# A minibinder for a Streptomyces prephenate/arogenate dehydrogenase domain

Our target is a prephenate/arogenate dehydrogenase domain-containing protein from Streptomyces.

Target sequence: MRTALVIGTGLVGTSAALALAGRGIHVHLVDHDPESARTAAALGAGTDEPPEGRVDLAVVAVPPAHTATVLAAAMRAGAARGYLDVASVKGGPRRELEALGVDLTPYIGTHPMAGKERSGPLAATADLFEGRPWVLTPTRDTDTEVLNLALELVALCRAVPWSWTPTPTTGPSPSSPTPRS

Starting binder: SLTYLEQLYLIVMNIPEVEDIAEDVVEEAAEKGWTEEEGTEEFQKRMNDFFGVEITEEIAEPIFLLFYNN

Predicted complex (target, then binder):
């Protein structure tokens, strides 16, 4: 991964961007509040200027109410090689997007388990996720490229990857190793 | 005309308004008996009017359908 687009510069989005930027990833930041994106850039999380073309990974870190809309727009725009959100609990936006016939092979649902109660870029820290679970929800159709990009994001944030399967007998596995097959 | 990435930026920077427009068109479509295609065309037209530039159907359609099918 060399380039990323972080959509949403709240606590989670800016913290992920700080971790990526600290590892030399070129991060582009956007928020519906342009001052929020500007503040995140000033903290060193990336640039608030648009990318000139397709990035490697789009990280959708907007509030849950907007996640499906942003994913639908970003994927149809071809903004990235892979897409993930950070609000996927119990299916998240996937069912809505599947119903529309959107190709979800470059998409993976995720959910970091961060413990802070504050929001916005000023609460953000590059170590927010360190040692904490980050849930990944791949499906049978999930592209290996986006799974590998998500695992790289989790590693760069120094989090612990957990996987949830679609079967009814499984839940989060707190001791699961990184799935690298 | 704008690239798809530039259109994405406009949408993200105005996400509440874009969603309000989609909801308004869904309500009007139900009132007037519009088809999905007619609703998509009207949504795209209002997006174009709001932004003052073309938002292509490829970007507009899935946004509208999220609200139309809910």

Every structure and every effect on binding here is a computed estimate, not a measurement.

## The edges of the interface

We begin with L65→I in the binder's helix 3, where the leucine only grazes target L100. Due to this substitution, the predicted interaction is severely undermined. The mutant cannot be placed reliably on the target. So faint a contact hardly explains that, though isoleucine, which branches close to the backbone, may suit the helix less well.

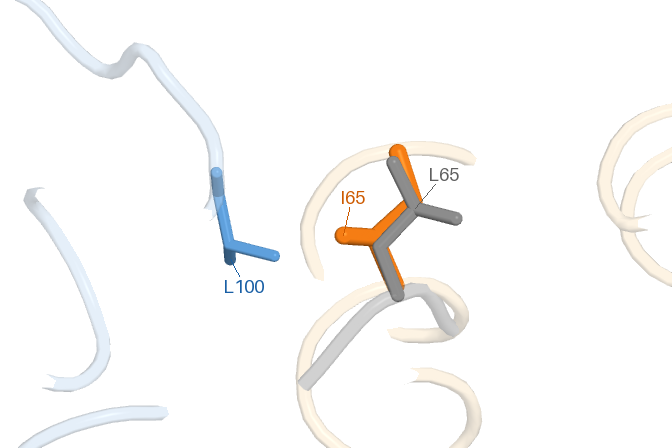
L65→I laid onto the earlier pose beside target L100, with the old side chain gray, the new one orange and the target blue. The close-ups each come from a single predicted structure, whose polar contacts are dashed; only those that persist from model to model count as bonds in the text.

Now take Y4→K in helix 1, where the tyrosine rests on target A77. With lysine in place, the binder is predicted to outbind the reference, our best design so far, and takes over that role. K4 still meets A77, and binder V12 picks up target D31. Presumably lysine's carbon stem is enough to cover a small alanine, although the gain itself has no obvious source.

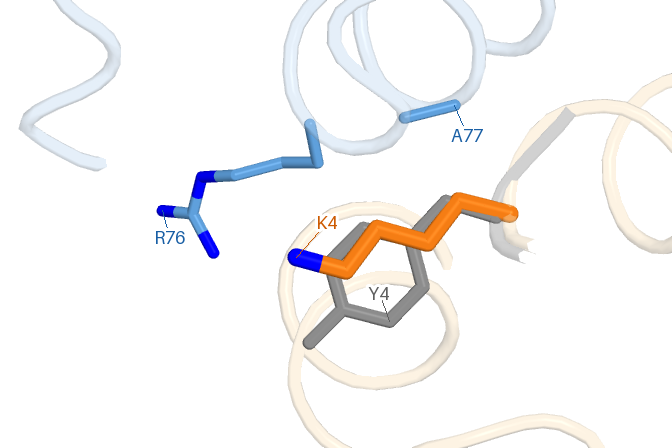
Y4→K near target R76 and A77.

Next comes M13→Q/M47→L. Binder M13 brushes target V30, D31, H32 and P34, while M47, in helix 2, has no lasting contact with the target. If the binder takes on this pair, its engagement will likely be badly impaired. No dependable pose emerges, and those sparse contacts do not tell us why.

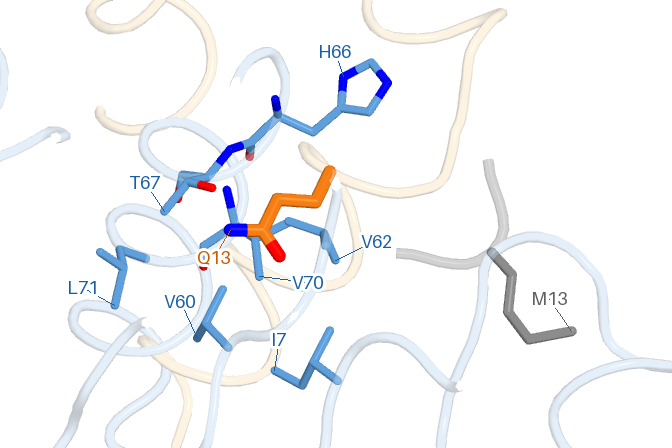
M13→Q laid onto the earlier pose, with target residues including I7, V62, H66 and V70.

## Helix 3 and the patch around target L100

Consider I59→Y/L66→I. Binder I59 lies against target R76 and A77, and L66 nestles among A68, T69, E96 and L100. Due to these substitutions, the modelled interaction is greatly weakened. The complex has no convincing arrangement. Tyrosine may crowd its site, or isoleucine may fit poorly where leucine sat.

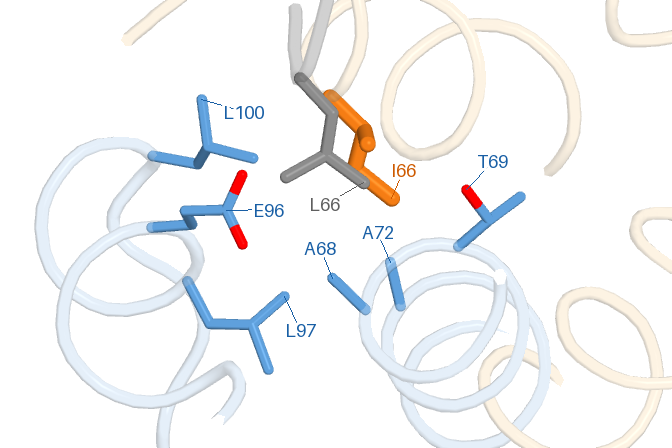
L66→I laid onto the earlier pose, near target A68, T69, E96 and L100.

Y9→R/L66→Y changes that same leucine along with a helix 1 tyrosine that sits against target L5, V30, P50 and P51. With both in place, the binder is expected to fall far short of the reference. Its position becomes uncertain. A charge in a nonpolar patch could be responsible, as could a bulky ring at 66.

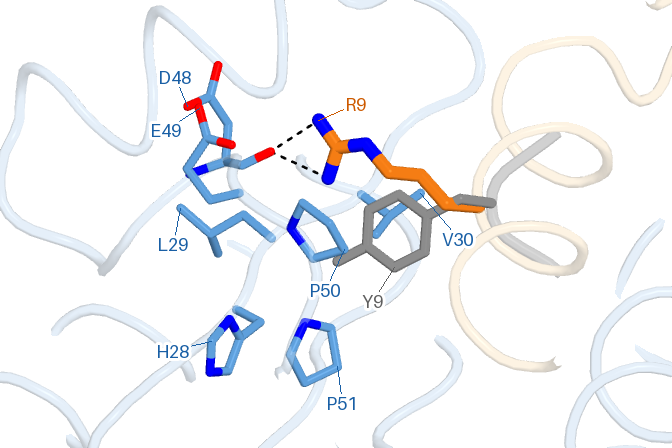
Y9→R among target V30, D48, E49, P50 and P51.

In E19→D/L66→V, both side chains get shorter. Besides L66, we are changing a glutamate that leans on target H66 and T69 and hydrogen-bonds to both. If the binder takes on this pair, its engagement will likely suffer greatly. Again we get no trustworthy pose, perhaps because one or both residues no longer reach their partners.

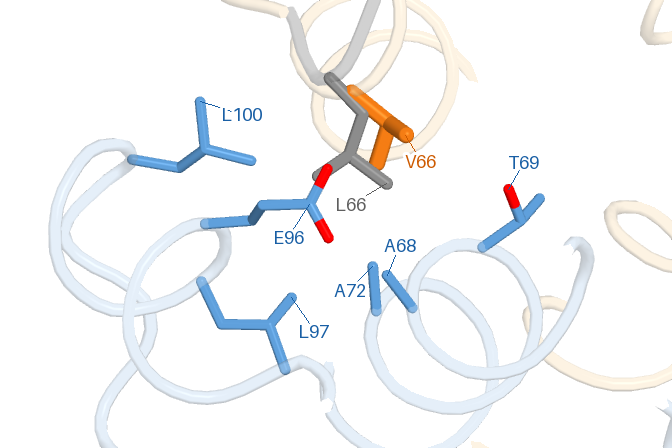
L66→V laid onto the earlier pose, near target A68, T69, E96 and L100.

L65→Y/L66→V alters neighboring leucines, both touching target L100. Due to these substitutions, the predicted interaction is sharply undermined. This time we can inspect the contacts. Y65 meets A99 and L100 and hydrogen-bonds to the A99 backbone, but V66 keeps only L100, losing A68, T69 and E96. Binder E19 also stops resting on T69. The new bond apparently cannot make up for the lost packing.

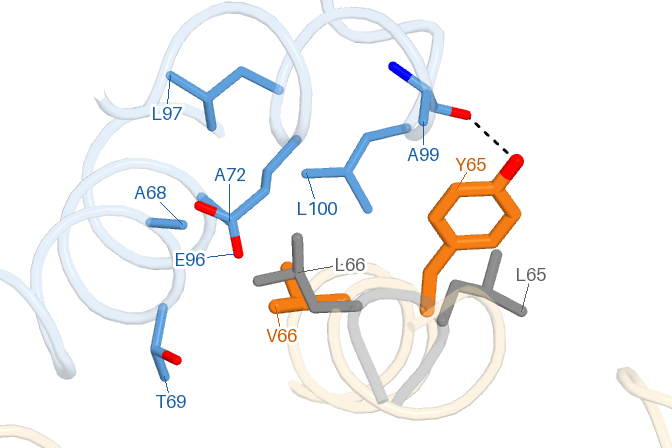
L65→Y/L66→V with target A68, T69, E96, A99 and L100.

## The proline patch and the target helix bearing R76

Back in helix 1, we have Y9→F/M13→Q. Y9 covers target L5, V30, P50 and P51, and M13 skims V30, D31, H32 and P34. With these in place, the binder is predicted to outbind the reference, so we carry both forward. F9 keeps the tyrosine's partners, Q13 lightly touches V30, D31 and H32, and binder L8 gains target A77. Shedding a hydroxyl plausibly suits this nonpolar patch, but neither substitution is isolated. Since Q13 is tolerated here, suspicion for the earlier setback shifts toward M47→L.

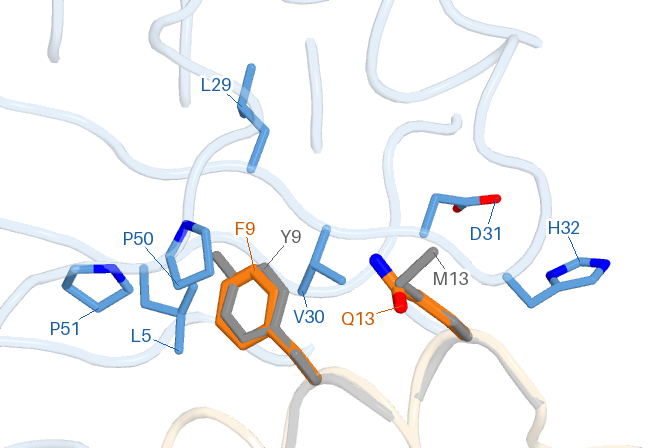
Y9→F/M13→Q with target L5, V30, D31, H32, P50 and P51.

I59→V/I63→V trims two binder isoleucines, the first on target R76 and A77, the second on T69. If the binder takes on both, its engagement will likely be impaired. V63 holds T69, but V59 retains only A77. Elsewhere, binder L8, E19 and E58 lose their packing against A77, T69 and R76, respectively. The smaller side chains probably leave this face underfilled.

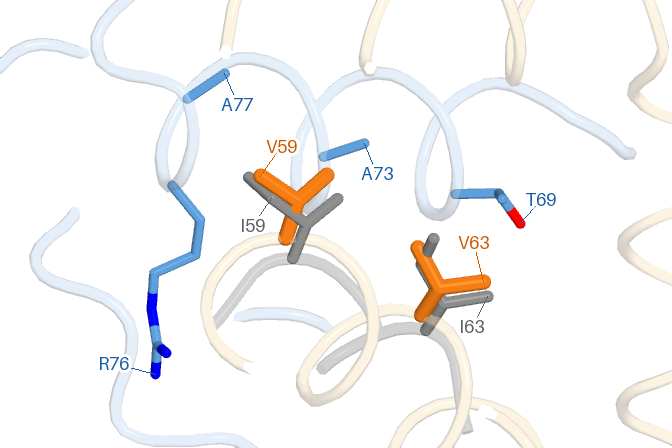
I59→V/I63→V facing target T69, A73, R76 and A77.

What about I59→Q/L66→E? These replace the binder's hydrophobic contacts with target R76 and A77, and with A68, T69, E96 and L100. Due to this pair, the computed interaction is heavily undermined. No reliable complex forms in the prediction. Burying polar groups is costly, and E66 might also repel target E96.

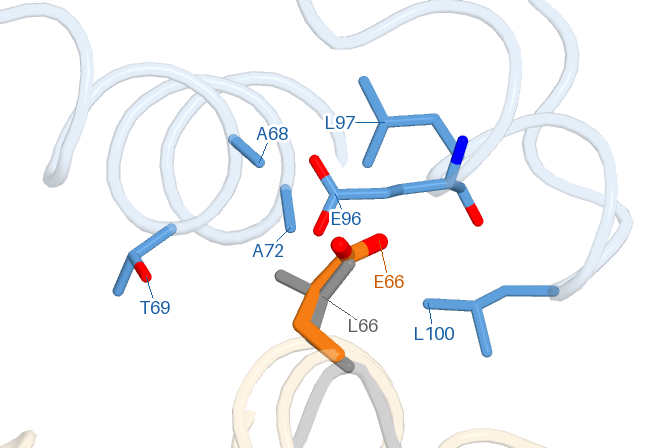
L66→E laid onto the earlier pose, near target A68, T69, E96 and L100.

Now L5→N/E58→S. The binder's L5 touches target P51, G53 and A79, and E58 lies along R76. With these in place, the binder is predicted to roughly match the reference, which we keep. N5 stays against P51 and hydrogen-bonds to the backbone of P51 and G53, while the S58 backbone bonds to R76. Binder F9 gains L29 and I59 gains A73, but L8 loses A77. The new interactions seem to offset the lost ones.

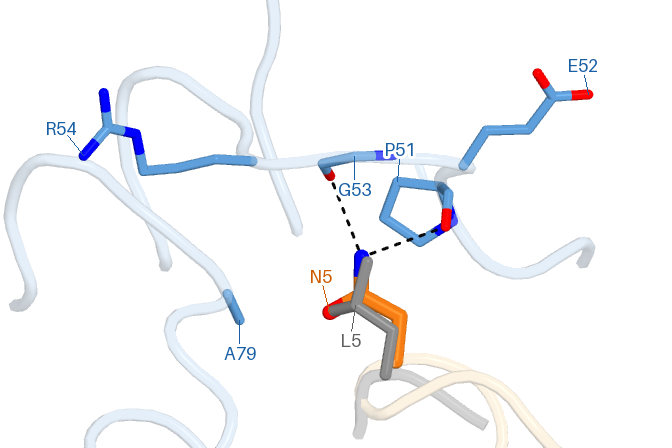
L5→N beside target P51, G53 and A79.

E19→N/I63→L changes two binder residues that meet target T69, with E19 hydrogen-bonding to both it and H66. If the binder takes on this pair, its engagement will likely be weakened. L63 touches T69 and adds A73, but N19 keeps only the bond to H66, and the salt bridge from binder E61 to target R76 disappears. Those polar losses may outweigh the extra packing.

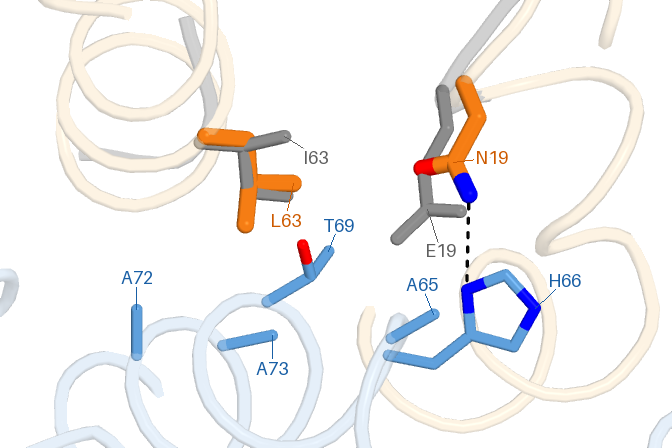
E19→N/I63→L near target H66, T69 and A73.

## Along helix 1

I15→N replaces a binder isoleucine seated against target H66 and T69. Due to this substitution alone, the predicted interaction is drastically undermined. The binder finds no well-defined position. This spot probably needs a sizable nonpolar surface, which a small amide cannot supply.

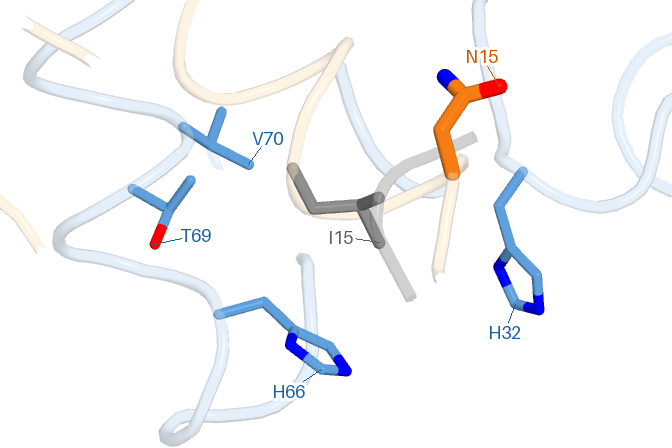
I15→N laid onto the earlier pose, among target H32, H66, T69 and V70.

Take F9→W/P62→Q. Binder F9 occupies the patch of target L5, V30, P50 and P51, while P62, in helix 3, contacts A72 and R76. With these in place, the binder is expected to underperform the reference by a wide margin. Its placement is unresolved. Tryptophan may be too large, or losing proline may disturb the packing of helix 3.

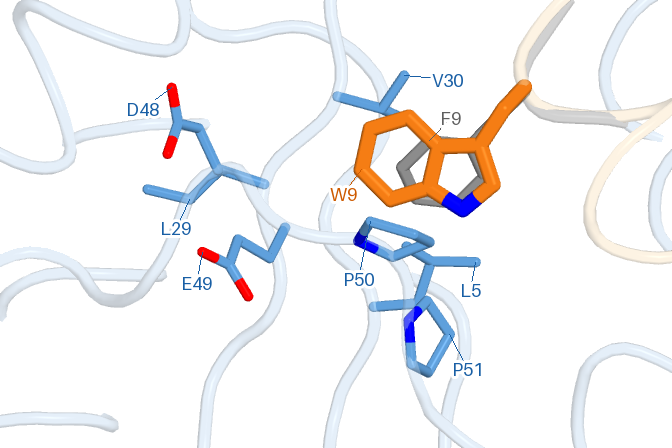
F9→W among target L5, V30, P50 and P51.

Then there is L5→M/P16→G. Binder L5 meets target P51, G53 and A79, and P16 scarcely reaches H32. If the binder takes on both, its engagement will likely be enhanced, and this mutant becomes the reference. M5 keeps P51 and A79, G16 makes no persistent contact, and binder L8 loses A77. The contacts do not explain the gain. Methionine's flexibility or the removal of a proline from the helix might each help.

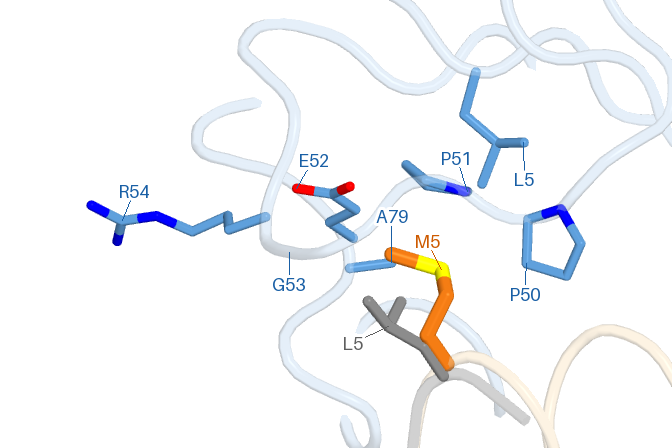
L5→M near target P51, G53 and A79.

I15→Y returns to the binder isoleucine on target H66 and T69. Due to this substitution, the predicted interaction is little changed in strength, so the reference stays. Y15 keeps H66 and trades T69 for H32, V62 and V70. Set beside asparagine, this suggests that nonpolar bulk matters more here than exact shape.

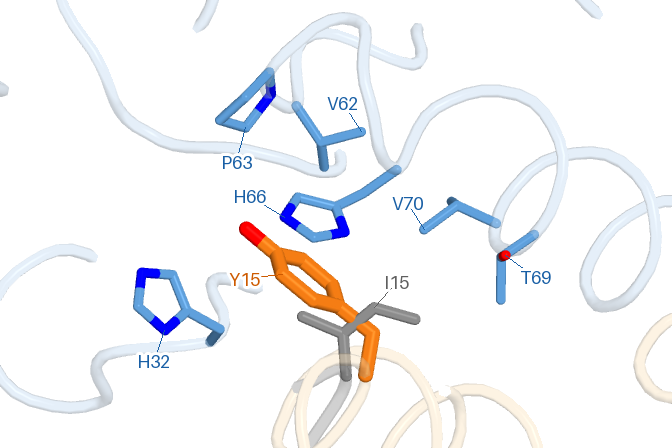
I15→Y among target H32, V62, H66, T69 and V70.

## What the target wants

The best design carries Y4→K/L5→M/Y9→F/M13→Q/P16→G. Its modelled interface is confident, and it is predicted to bind far better than the start.

Final binder: SLTKMEQLFLIVQNIGEVEDIAEDVVEEAAEKGWTEEEGTEEFQKRMNDFFGVEITEEIAEPIFLLFYNN

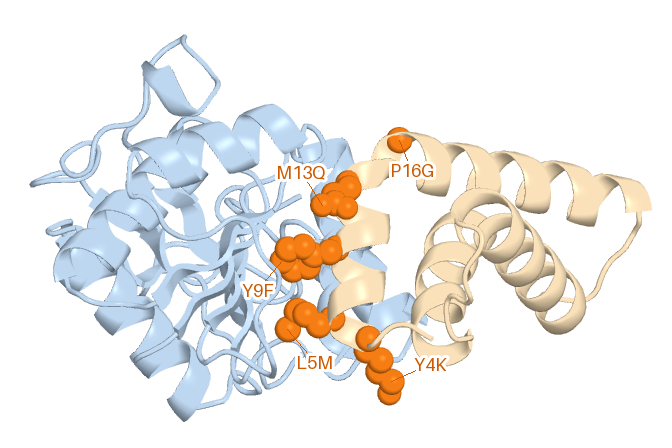
The final complex, with the target pale blue, the binder pale orange and the side chains that differ from the start as orange spheres.

The predictions favor a largely hydrophobic face built from helices 1 and 3. In helix 1, that means phenylalanine at 9 for the target's V30 and proline patch, isoleucine or tyrosine at 15 against H66, and L8, I11 and V12, never varied, covering A73, A74, I7 and V30. The margin is more permissive, accepting lysine at 4, methionine or asparagine at 5, and glutamine at 13.

In helix 3, they favor keeping I59, P62 and I63 along the target's T69-to-A77 stretch, and L65 and L66 against L100. Polar anchors complete the face, with binder E19 bonding to H66 and T69 and binder E61 pairing with R76.

The clearest things to avoid are asparagine at 15 and isoleucine at 65, each very damaging alone in the predictions. Replacing L66 or I59, shortening E19, or putting arginine or tryptophan at 9 also looks unfavorable, though that evidence comes only from paired substitutions.